A phenylalanine sits on a helix of this target, a metallopeptidase family protein, with a beta strand beside it and acidic residues around it. That patch is the site for the nanobody (VHH) followed here.

Target sequence: MVEISDDDFERMVSEVFDALPDDMVRGLENVGIVVENQPAGQWPRLYGLYRGHPLTKRGVYGFGELPDRITLYKNNMQEHSADLDALRTRVRITLVHEIGHYFGLDDARLQELGWA

Starting nanobody: EVQLVESGGGVVQPGGSLRLSCAASGFTFSDSLMYWYRQAAGIERELIASISRRGITNYVDSVKGRFTISRDNSENTMYLQMNSLRAEDTGLYYCARPKREIRGVVIATGGLDLYWGQGTLVTVSS

Backbone model:
């Protein structure tokens, strides 16, 4: 398992996201990628979670926080990653998966597109 | 580097109107999510409105229908049109943007990390 600072993890997330292909991230809007150490108690093993409304429902809902949120759970990712390269790969896989959910794709469709 | 400069604050009677401006420089304004916050005496800054790079707006309930956020990307300026002002709207008004935003997506640990303007004072009094 690997352990890095919050600042280094955030930098890794930024680098991974910036490296994603343009056609994968085109159309993302009002989305925040938020790092938390661990999920709420009933979801102890998540690496990531998308919360929000799919693109087809944008502009209908109210205000109070970022409209859509992709949360990455740092402690779980570190615990199951042997080194920094494994951690970076896990971040990438998790981000692509949750971005797919933003666009309304289910897990089966994500696998067909090679996004999983 | 990143600079956000608010203007347009002043003293106005209840029911009056003001238009705030936020002049932005040091970043690609047209790609950035932008916020308006306000701070009344004795409380923390509160987010009141946001506007996406494509013009999608959000408001807290207390200002919805009275305030309108807008942007002019050709002038690198965000606006807040405030109508039907009330005494409780008195406070410092700040524009803000995320410190770490890549391709329209905000990246943050714990909470939003923001660049702030210095604020413009709005006083609603009879």
């Amino acid at each position: 398992m690997v352990e890095i600072s919050d600042d280094d993890f955030e930098r890794m997330v930024s680098e991974v996201f910036d490296a994603l292909p343009d056609d994968m991230v085109r159309g993302l809007e009002n989305v925040g990628i938020v790092v938390e150490n661990q999920p709420a108690g009933q979801w102890p093993r998540l690496y990531g979670l998308y919360r929000g409304h799919p693109l087809t429902k944008r502009g209908v809902y109210g205000f109070g926080e970022l409209p859509d949120r992709i949360t990455l759970y740092k402690n779980n990712m570190q615990e199951h990653s042997a080194d920094l390269d494994a951690l970076r790969t896990r971040v990438r896989i998790t981000l692509v998966h949750e971005i797919g959910h933003y666009f309304g794709l289910d897990d089966a469709r994500l696998q067909e597109l090679g996004w999983a | 580097e990143v600079q956000l400069v608010e203007s347009g604050g002043g003293v106005v009677q209840p029911g009056g109107s003001l238009r705030l401006s936020c002049a932005a420089s040091g970043f690609t304004f047209s790609d950035s999510l932008m916020y308006w916050y306000r701070q009344a005496a004795g409380i923390e800054r509160e987010l009141i409105a946001s506007i996406s790079r494509r013009g999608i707006t959000n408001y807290v309930d207390s200002v919805k229908g009275r305030f309108t956020i807008s942007r002019d990307n050709s002038e690198n300026t965000m606006y807040l049109q405030m109508n039907s002002l009330r005494a409780e709207d008195t406070g410092l008004y700040y524009c803000a943007r995320p410190k770490r935003e890549i391709r329209g997506v905000v990246i943050a640990t714990g909470g939003l990390d923001l660049y702030w303007g210095q604020g413009t004072l709005v006083t609603v009094s009879s």

Every structure here is a prediction, and every statement about binding is inferred from those predictions rather than measured. Numbering runs sequentially along each chain, not by an antibody scheme.

The phenylalanine is Phe17. The nanobody's CDR3 loop covers it and forms backbone hydrogen bonds with the target strand from Val31 to Val35, while CDR2 meets target Glu29. Each mutant is made from, and compared with, the best design so far, called the template.

## N58S

Asn58 in CDR2 only grazes target Asn30 and Pro67. With serine there, computed binding is about the same, and the template stays. The mutant cannot be placed on the target with confidence, so its contacts are unknown.

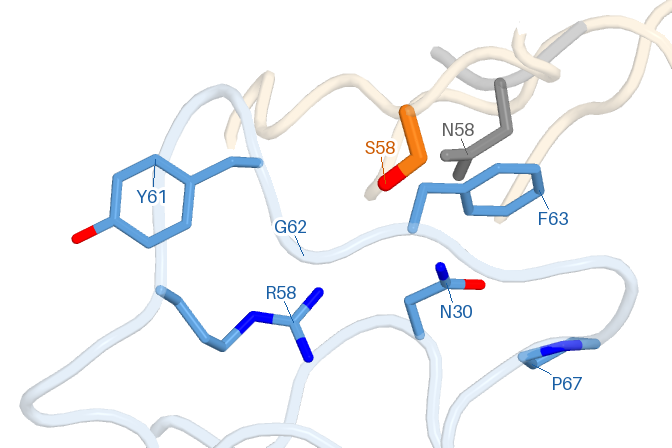
N58S near target Asn30 and Pro67, with the old side chain in gray, the new one in orange and target residues in blue. Each close-up shows one of several predicted models, with close polar atoms joined by dashes; the text goes by what most predictions agree on, which may be fewer bonds.

## S50F

Ser50 in CDR2 has no consistent contact with the target. Phenylalanine leaves predicted binding essentially unchanged and is not kept. Its ring rests against target Asn30 and Pro67, but binder Arg103 loses its packing against target Phe17, so gain and loss may cancel.

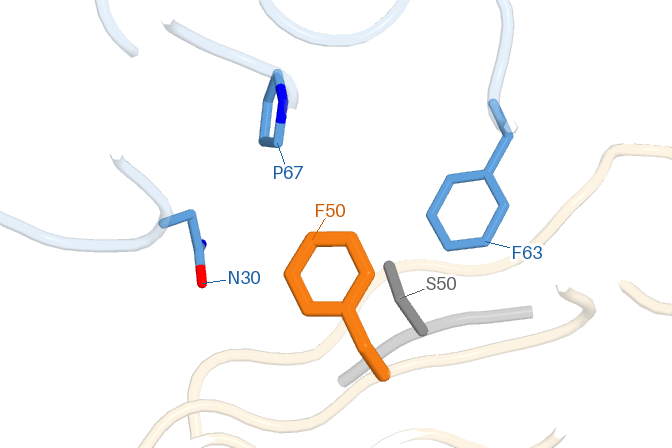
S50F with target Asn30, Phe63 and Pro67.

## I107H

Ile107 in CDR3 lies between the target's helix and strand, touching Val13, Ser14 and Ile33. The histidine mutant is predicted to bind worse, so isoleucine stays. No reliable pose emerges, but a polar ring probably suits this largely greasy groove less well than a branched hydrocarbon.

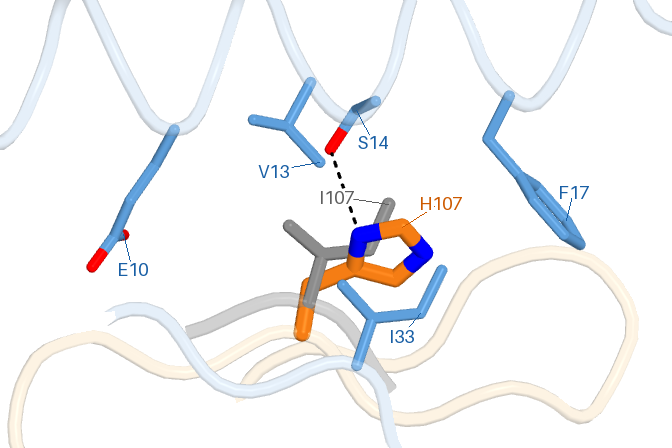
I107H among target Val13, Ser14, Phe17 and Ile33.

## I102W

Ile102 in CDR3 leans on the target helix at Ser14, Phe17 and Asp18. Computed binding goes down with tryptophan, and the edit is dropped. The new contacts are uncertain, though the double ring may be too bulky to lie where isoleucine does.

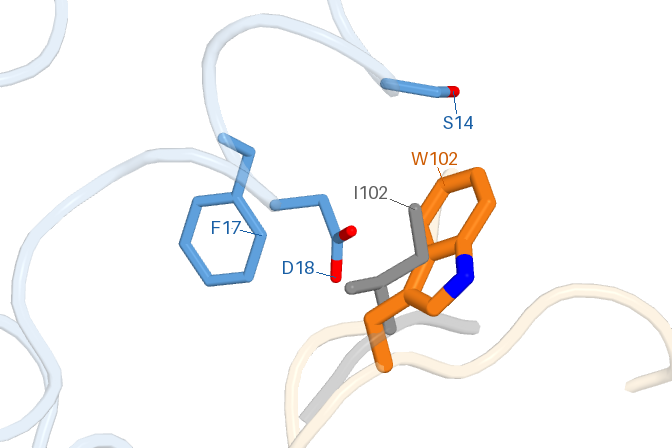
I102W beside target Ser14, Phe17 and Asp18.

## S50P

Binder Ser50, which lacks a steady partner on the target, now becomes proline. The edit is predicted to strengthen binding, and this mutant becomes the template.

Pro50 and binder Leu33 both pack against target Asn30, and binder Ser52 and Ile56 gain backbone hydrogen bonds to it. Binder Ile107 loses its contact with target Ile33. Phenylalanine also reaches Asn30 from this position without benefit, so that touch alone is an unlikely explanation. The small, rigid proline may instead help its neighbors settle around Asn30.

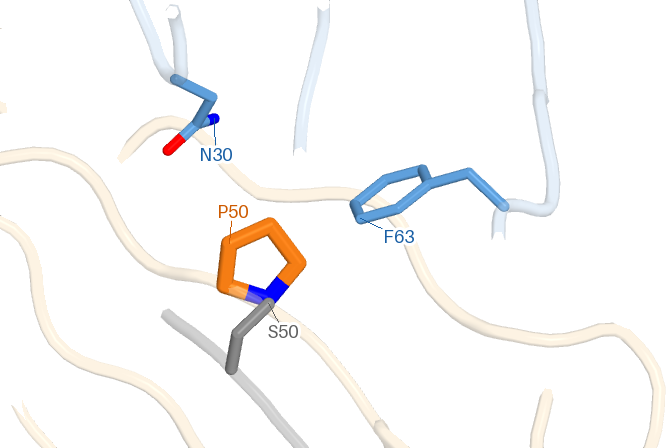
S50P with target Asn30 and Phe63.

## S52H

Ser52 in CDR2 sits against target Glu29 and hydrogen-bonds to it, while its backbone bonds to Asn30. With histidine, the nanobody is expected to be a much weaker binder, so serine remains. The mutant has no dependable pose. A ring probably crowds a spot where a small hydroxyl fits closely.

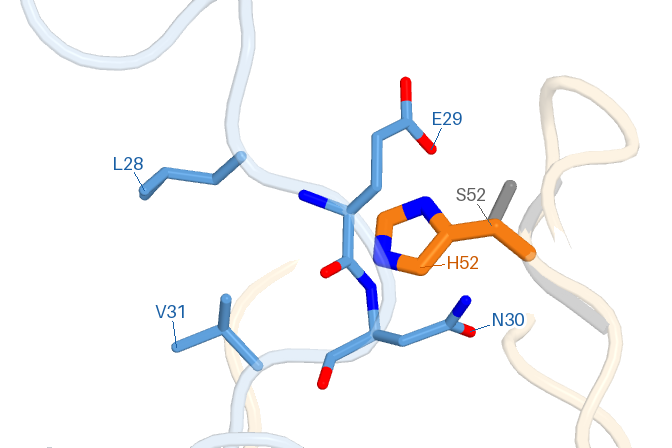
S52H overlaid on the template's pose, next to target Leu28, Glu29, Asn30 and Val31.

## L112I

Leu112 in CDR3 touches target Leu66. Swapping it for isoleucine makes no real difference to computed binding, and the template keeps leucine. Ile112 has no steady target contact, and binder Arg103 stops packing against target Asp18, which suggests that neither lost contact counts for much.

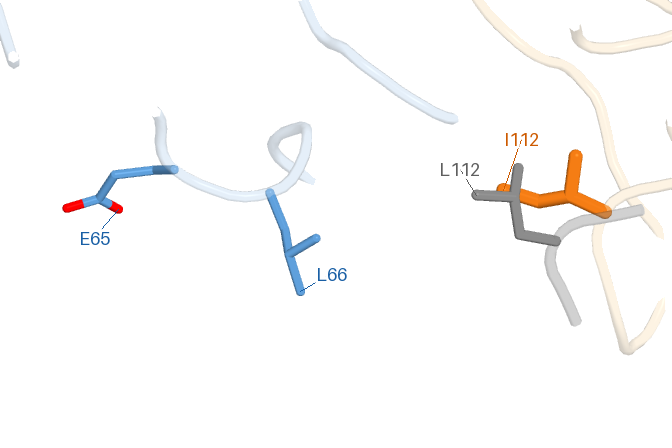
L112I near target Glu65 and Leu66.

## R103H

Arg103 in CDR3 hydrogen-bonds to the target backbone at Phe17, Asp18 and Leu20, lies against Phe17 and Asp18, and forms a salt bridge with Asp22. Histidine is predicted to weaken binding greatly and is not adopted. Its contacts cannot be assigned reliably. Shorter and mostly uncharged, it is unlikely to reach both the carbonyls at the helix end and the nearby acid.

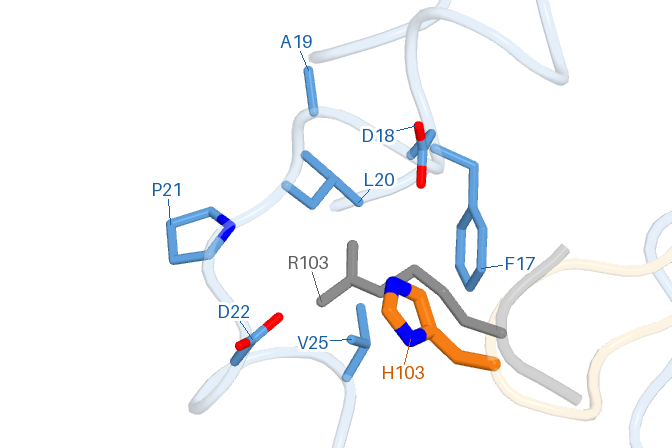
R103H with target Phe17, Asp18, Leu20 and Asp22.

## R103I

This edit puts isoleucine in place of the same arginine, with its bonds to the target backbone and Asp22. The predicted effect is strongly negative, and Arg103 stays. Again there is no trustworthy pose. Isoleucine offers a greasy surface but neither charge nor side-chain hydrogen bonds, which suggests that packing alone is not enough here.

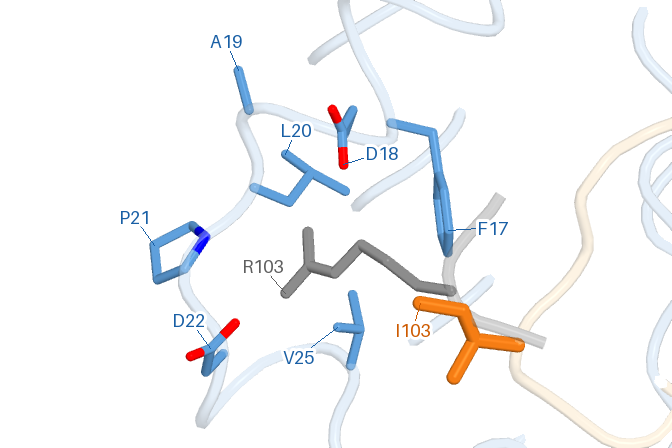
R103I overlaid on the template's pose, with target Phe17, Asp18, Leu20 and Asp22.

## R54T

Arg54 in CDR2 makes a salt bridge with target Glu29 and a hydrogen bond to the backbone of target Arg26. The threonine mutant is predicted to bind worse and is set aside.

Thr54 does hydrogen-bond to Glu29, and binder Ile107 regains its contact with target Ile33. These apparently do not repay the loss of the charge pair and the long reach to Arg26.

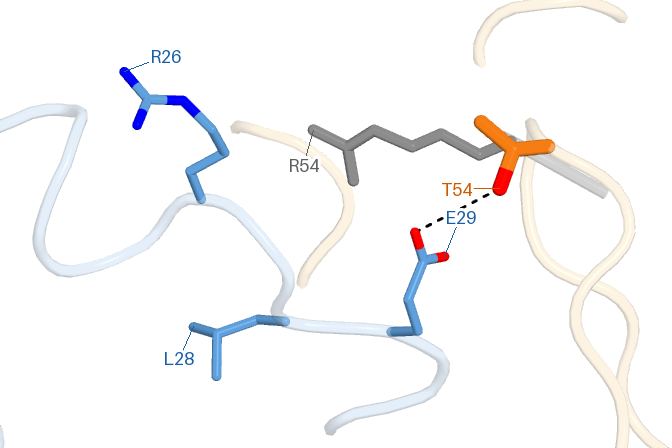
R54T with target Arg26, Leu28 and Glu29.

## I56Y + V106P + A108W

Ile56 in CDR2 touches target Glu29 and bonds through its backbone to Asn30. In CDR3, Val106 pairs backbone to backbone with target Val31 and Ile33, and Ala108 does the same with Ile33 and Val35. The triple mutant is expected to be a stronger binder, and all three edits enter the template.

Tyr56 keeps the contacts isoleucine had. Pro106, which has no amide hydrogen to donate, gives up the bond to Val31 but keeps the one to Ile33 and rests on target Gly32. Trp108 retains both backbone partners and spreads over target Gly32, Ile33 and Val34. Elsewhere, binder Ile107 regains target Ile33, while binder Leu33 and Ile102 lose touch with target Asn30 and Ser14, respectively.

Glycine leaves room on the face of a strand, and covering that space with rings is a plausible source of the gain. Because the edits arrive together, none can be credited individually.

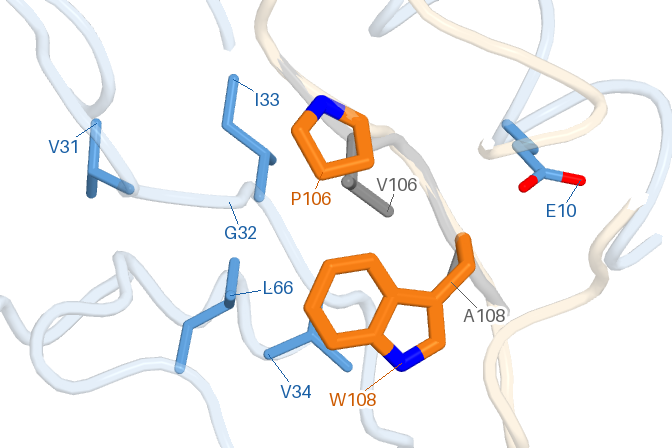
V106P + A108W along target Val31, Gly32, Ile33 and Val34.

## R103N

In the current template, binder Arg103 lies against target Phe17, Asp18 and Val25, bonds to the backbone of Asp18 and Leu20, and forms its salt bridge with Asp18. With asparagine, computed binding goes down sharply, so the template is unchanged.

Asn103 merely brushes Asp18, and binder Val105 loses contact with target Gly32. Asparagine can donate hydrogen bonds, but it seems to lack the length and charge this spot calls for.

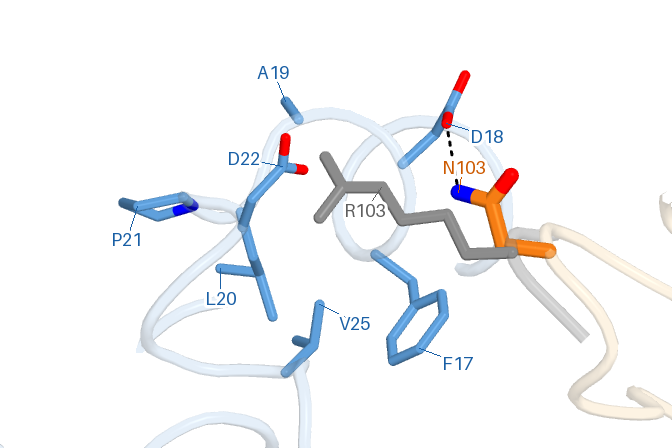
R103N with target Phe17, Asp18, Leu20 and Val25.

## T109D

Thr109 in CDR3 touches target Val35, and its backbone hydrogen-bonds to target Glu10. The aspartate mutant is predicted to bind far worse and is discarded. Its placement is uncertain, but a negative charge here would probably be repelled by Glu10 and nearby target Asp6.

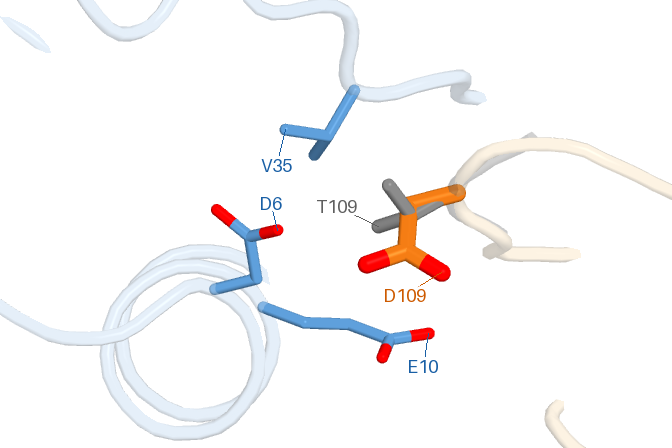
T109D with target Asp6, Glu10 and Val35.

## R100K + R103Q + W108M

All three edits fall in CDR3. Arg100 forms a salt bridge with target Glu10, Arg103 holds the helix end around target Asp18, and Trp108 covers target Gly32 to Val34. Together the edits are predicted to weaken binding greatly, and none is kept.

There is no reliable pose to inspect. Given the single edits at position 103, losing that arginine could be enough, but the effects of Lys100 and Met108 cannot be separated from it.

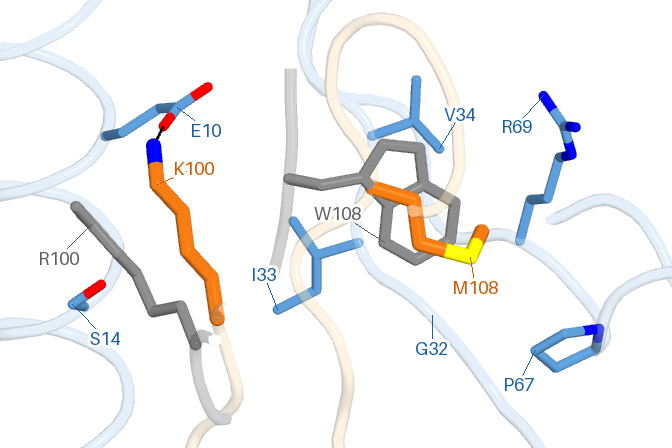
R100K + W108M with target Glu10, Gly32, Ile33 and Val34.

## Y56N + Y59V + R103I

In CDR2, Tyr56 contacts target Glu29 and Asn30, and Tyr59 just skims target Leu55. In CDR3, Arg103 bonds to target Asp18 and Leu20. This mutant is expected to be a far weaker binder, and the template stands.

Its contacts are unresolved. R103I alone causes a large predicted loss in an earlier template and could account for this one, so the result says little about the two tyrosines.

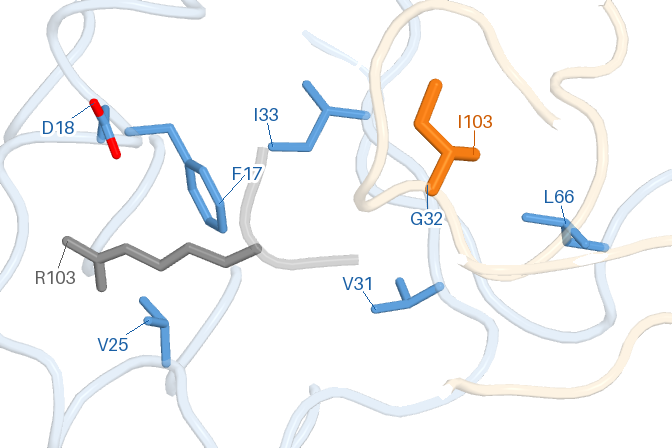
R103I overlaid on the template's pose, with target Phe17, Asp18 and Val25.

## N58L

Binder Asn58 sits at the rim of the interface, in faint contact with target Leu55 and Pro67. Computed binding goes up with leucine, and the edit joins the template. Leu58 has no steady partner on the target, so the contacts do not explain the gain.

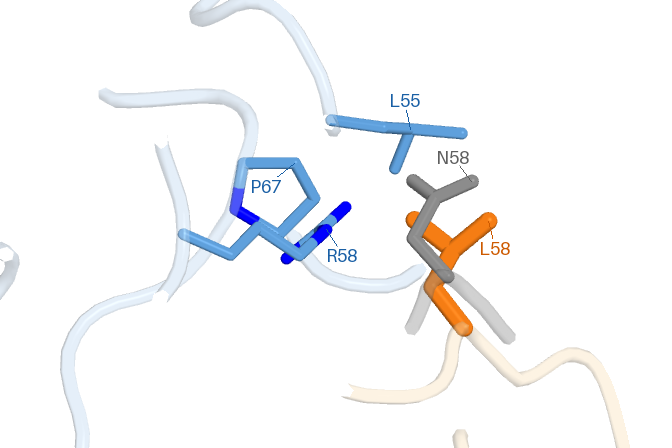
N58L near target Leu55, Arg58 and Pro67.

## L58Y

Binder Leu58, with no consistent target contact, is next replaced by tyrosine. The predicted effect is negative, and leucine stays.

Tyr58 packs against target Tyr61, and binder Arg54 gains a hydrogen bond to the backbone of target Arg26. Neither accounts for the decline, a reminder that added contacts need not mean better predicted binding.

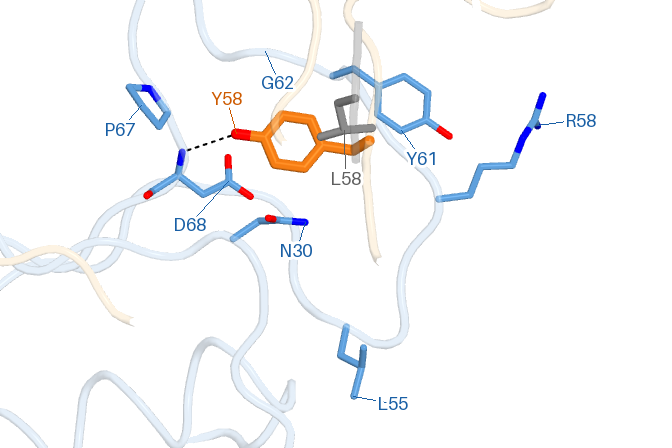
L58Y with target Leu55, Arg58, Tyr61 and Pro67.

## What the target asks of a binder

The best design overall carries S50P + I56Y + N58L + V106P + W108 from the edit A108W. It is predicted to bind far better than the starting nanobody, with moderate confidence in the modelled interface.

Final nanobody: EVQLVESGGGVVQPGGSLRLSCAASGFTFSDSLMYWYRQAAGIERELIAPISRRGYTLYVDSVKGRFTISRDNSENTMYLQMNSLRAEDTGLYYCARPKREIRGVPIWTGGLDLYWGQGTLVTVSS

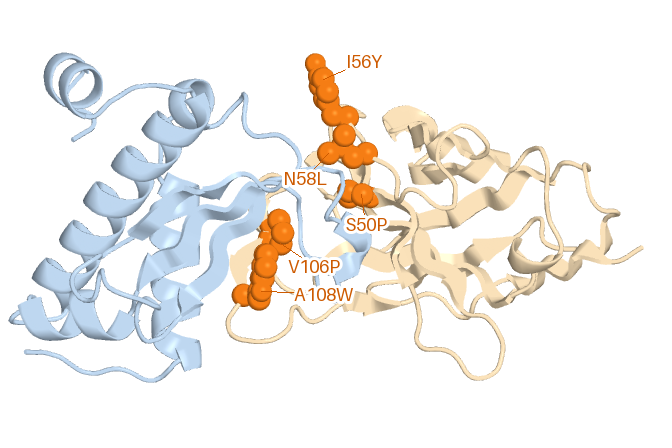
The whole final complex, with the target in pale blue, the binder in pale orange and side chains that differ from the start as orange spheres.

The predictions favor a CDR3 that pairs its backbone with the target strand at Ile33 and Val35 and sets aliphatic side chains around target Phe17 and Val13. Binder Ile102, Val105 and Ile107 supply that packing, and tryptophan at 102 or histidine at 107 lowers computed binding. Binder Pro106 and Trp108 cover target Gly32, though they are favored only as a set with Tyr56.

The clearest preference is for arginine at binder position 103, where a long, positive side chain can reach both the target backbone at the helix end and the acids Asp18 and Asp22. Every mutant lacking it is predicted to bind far worse. Binder Arg100 and Thr109 engage target Glu10, and aspartate at 109 is best avoided.

In CDR2, the predictions favor a close fit around target Glu29 and Asn30: a compact proline at 50, a small serine rather than histidine at 52, and a charged arginine rather than threonine at 54. At binder position 58 they prefer leucine to asparagine or tyrosine, for reasons the contacts leave open.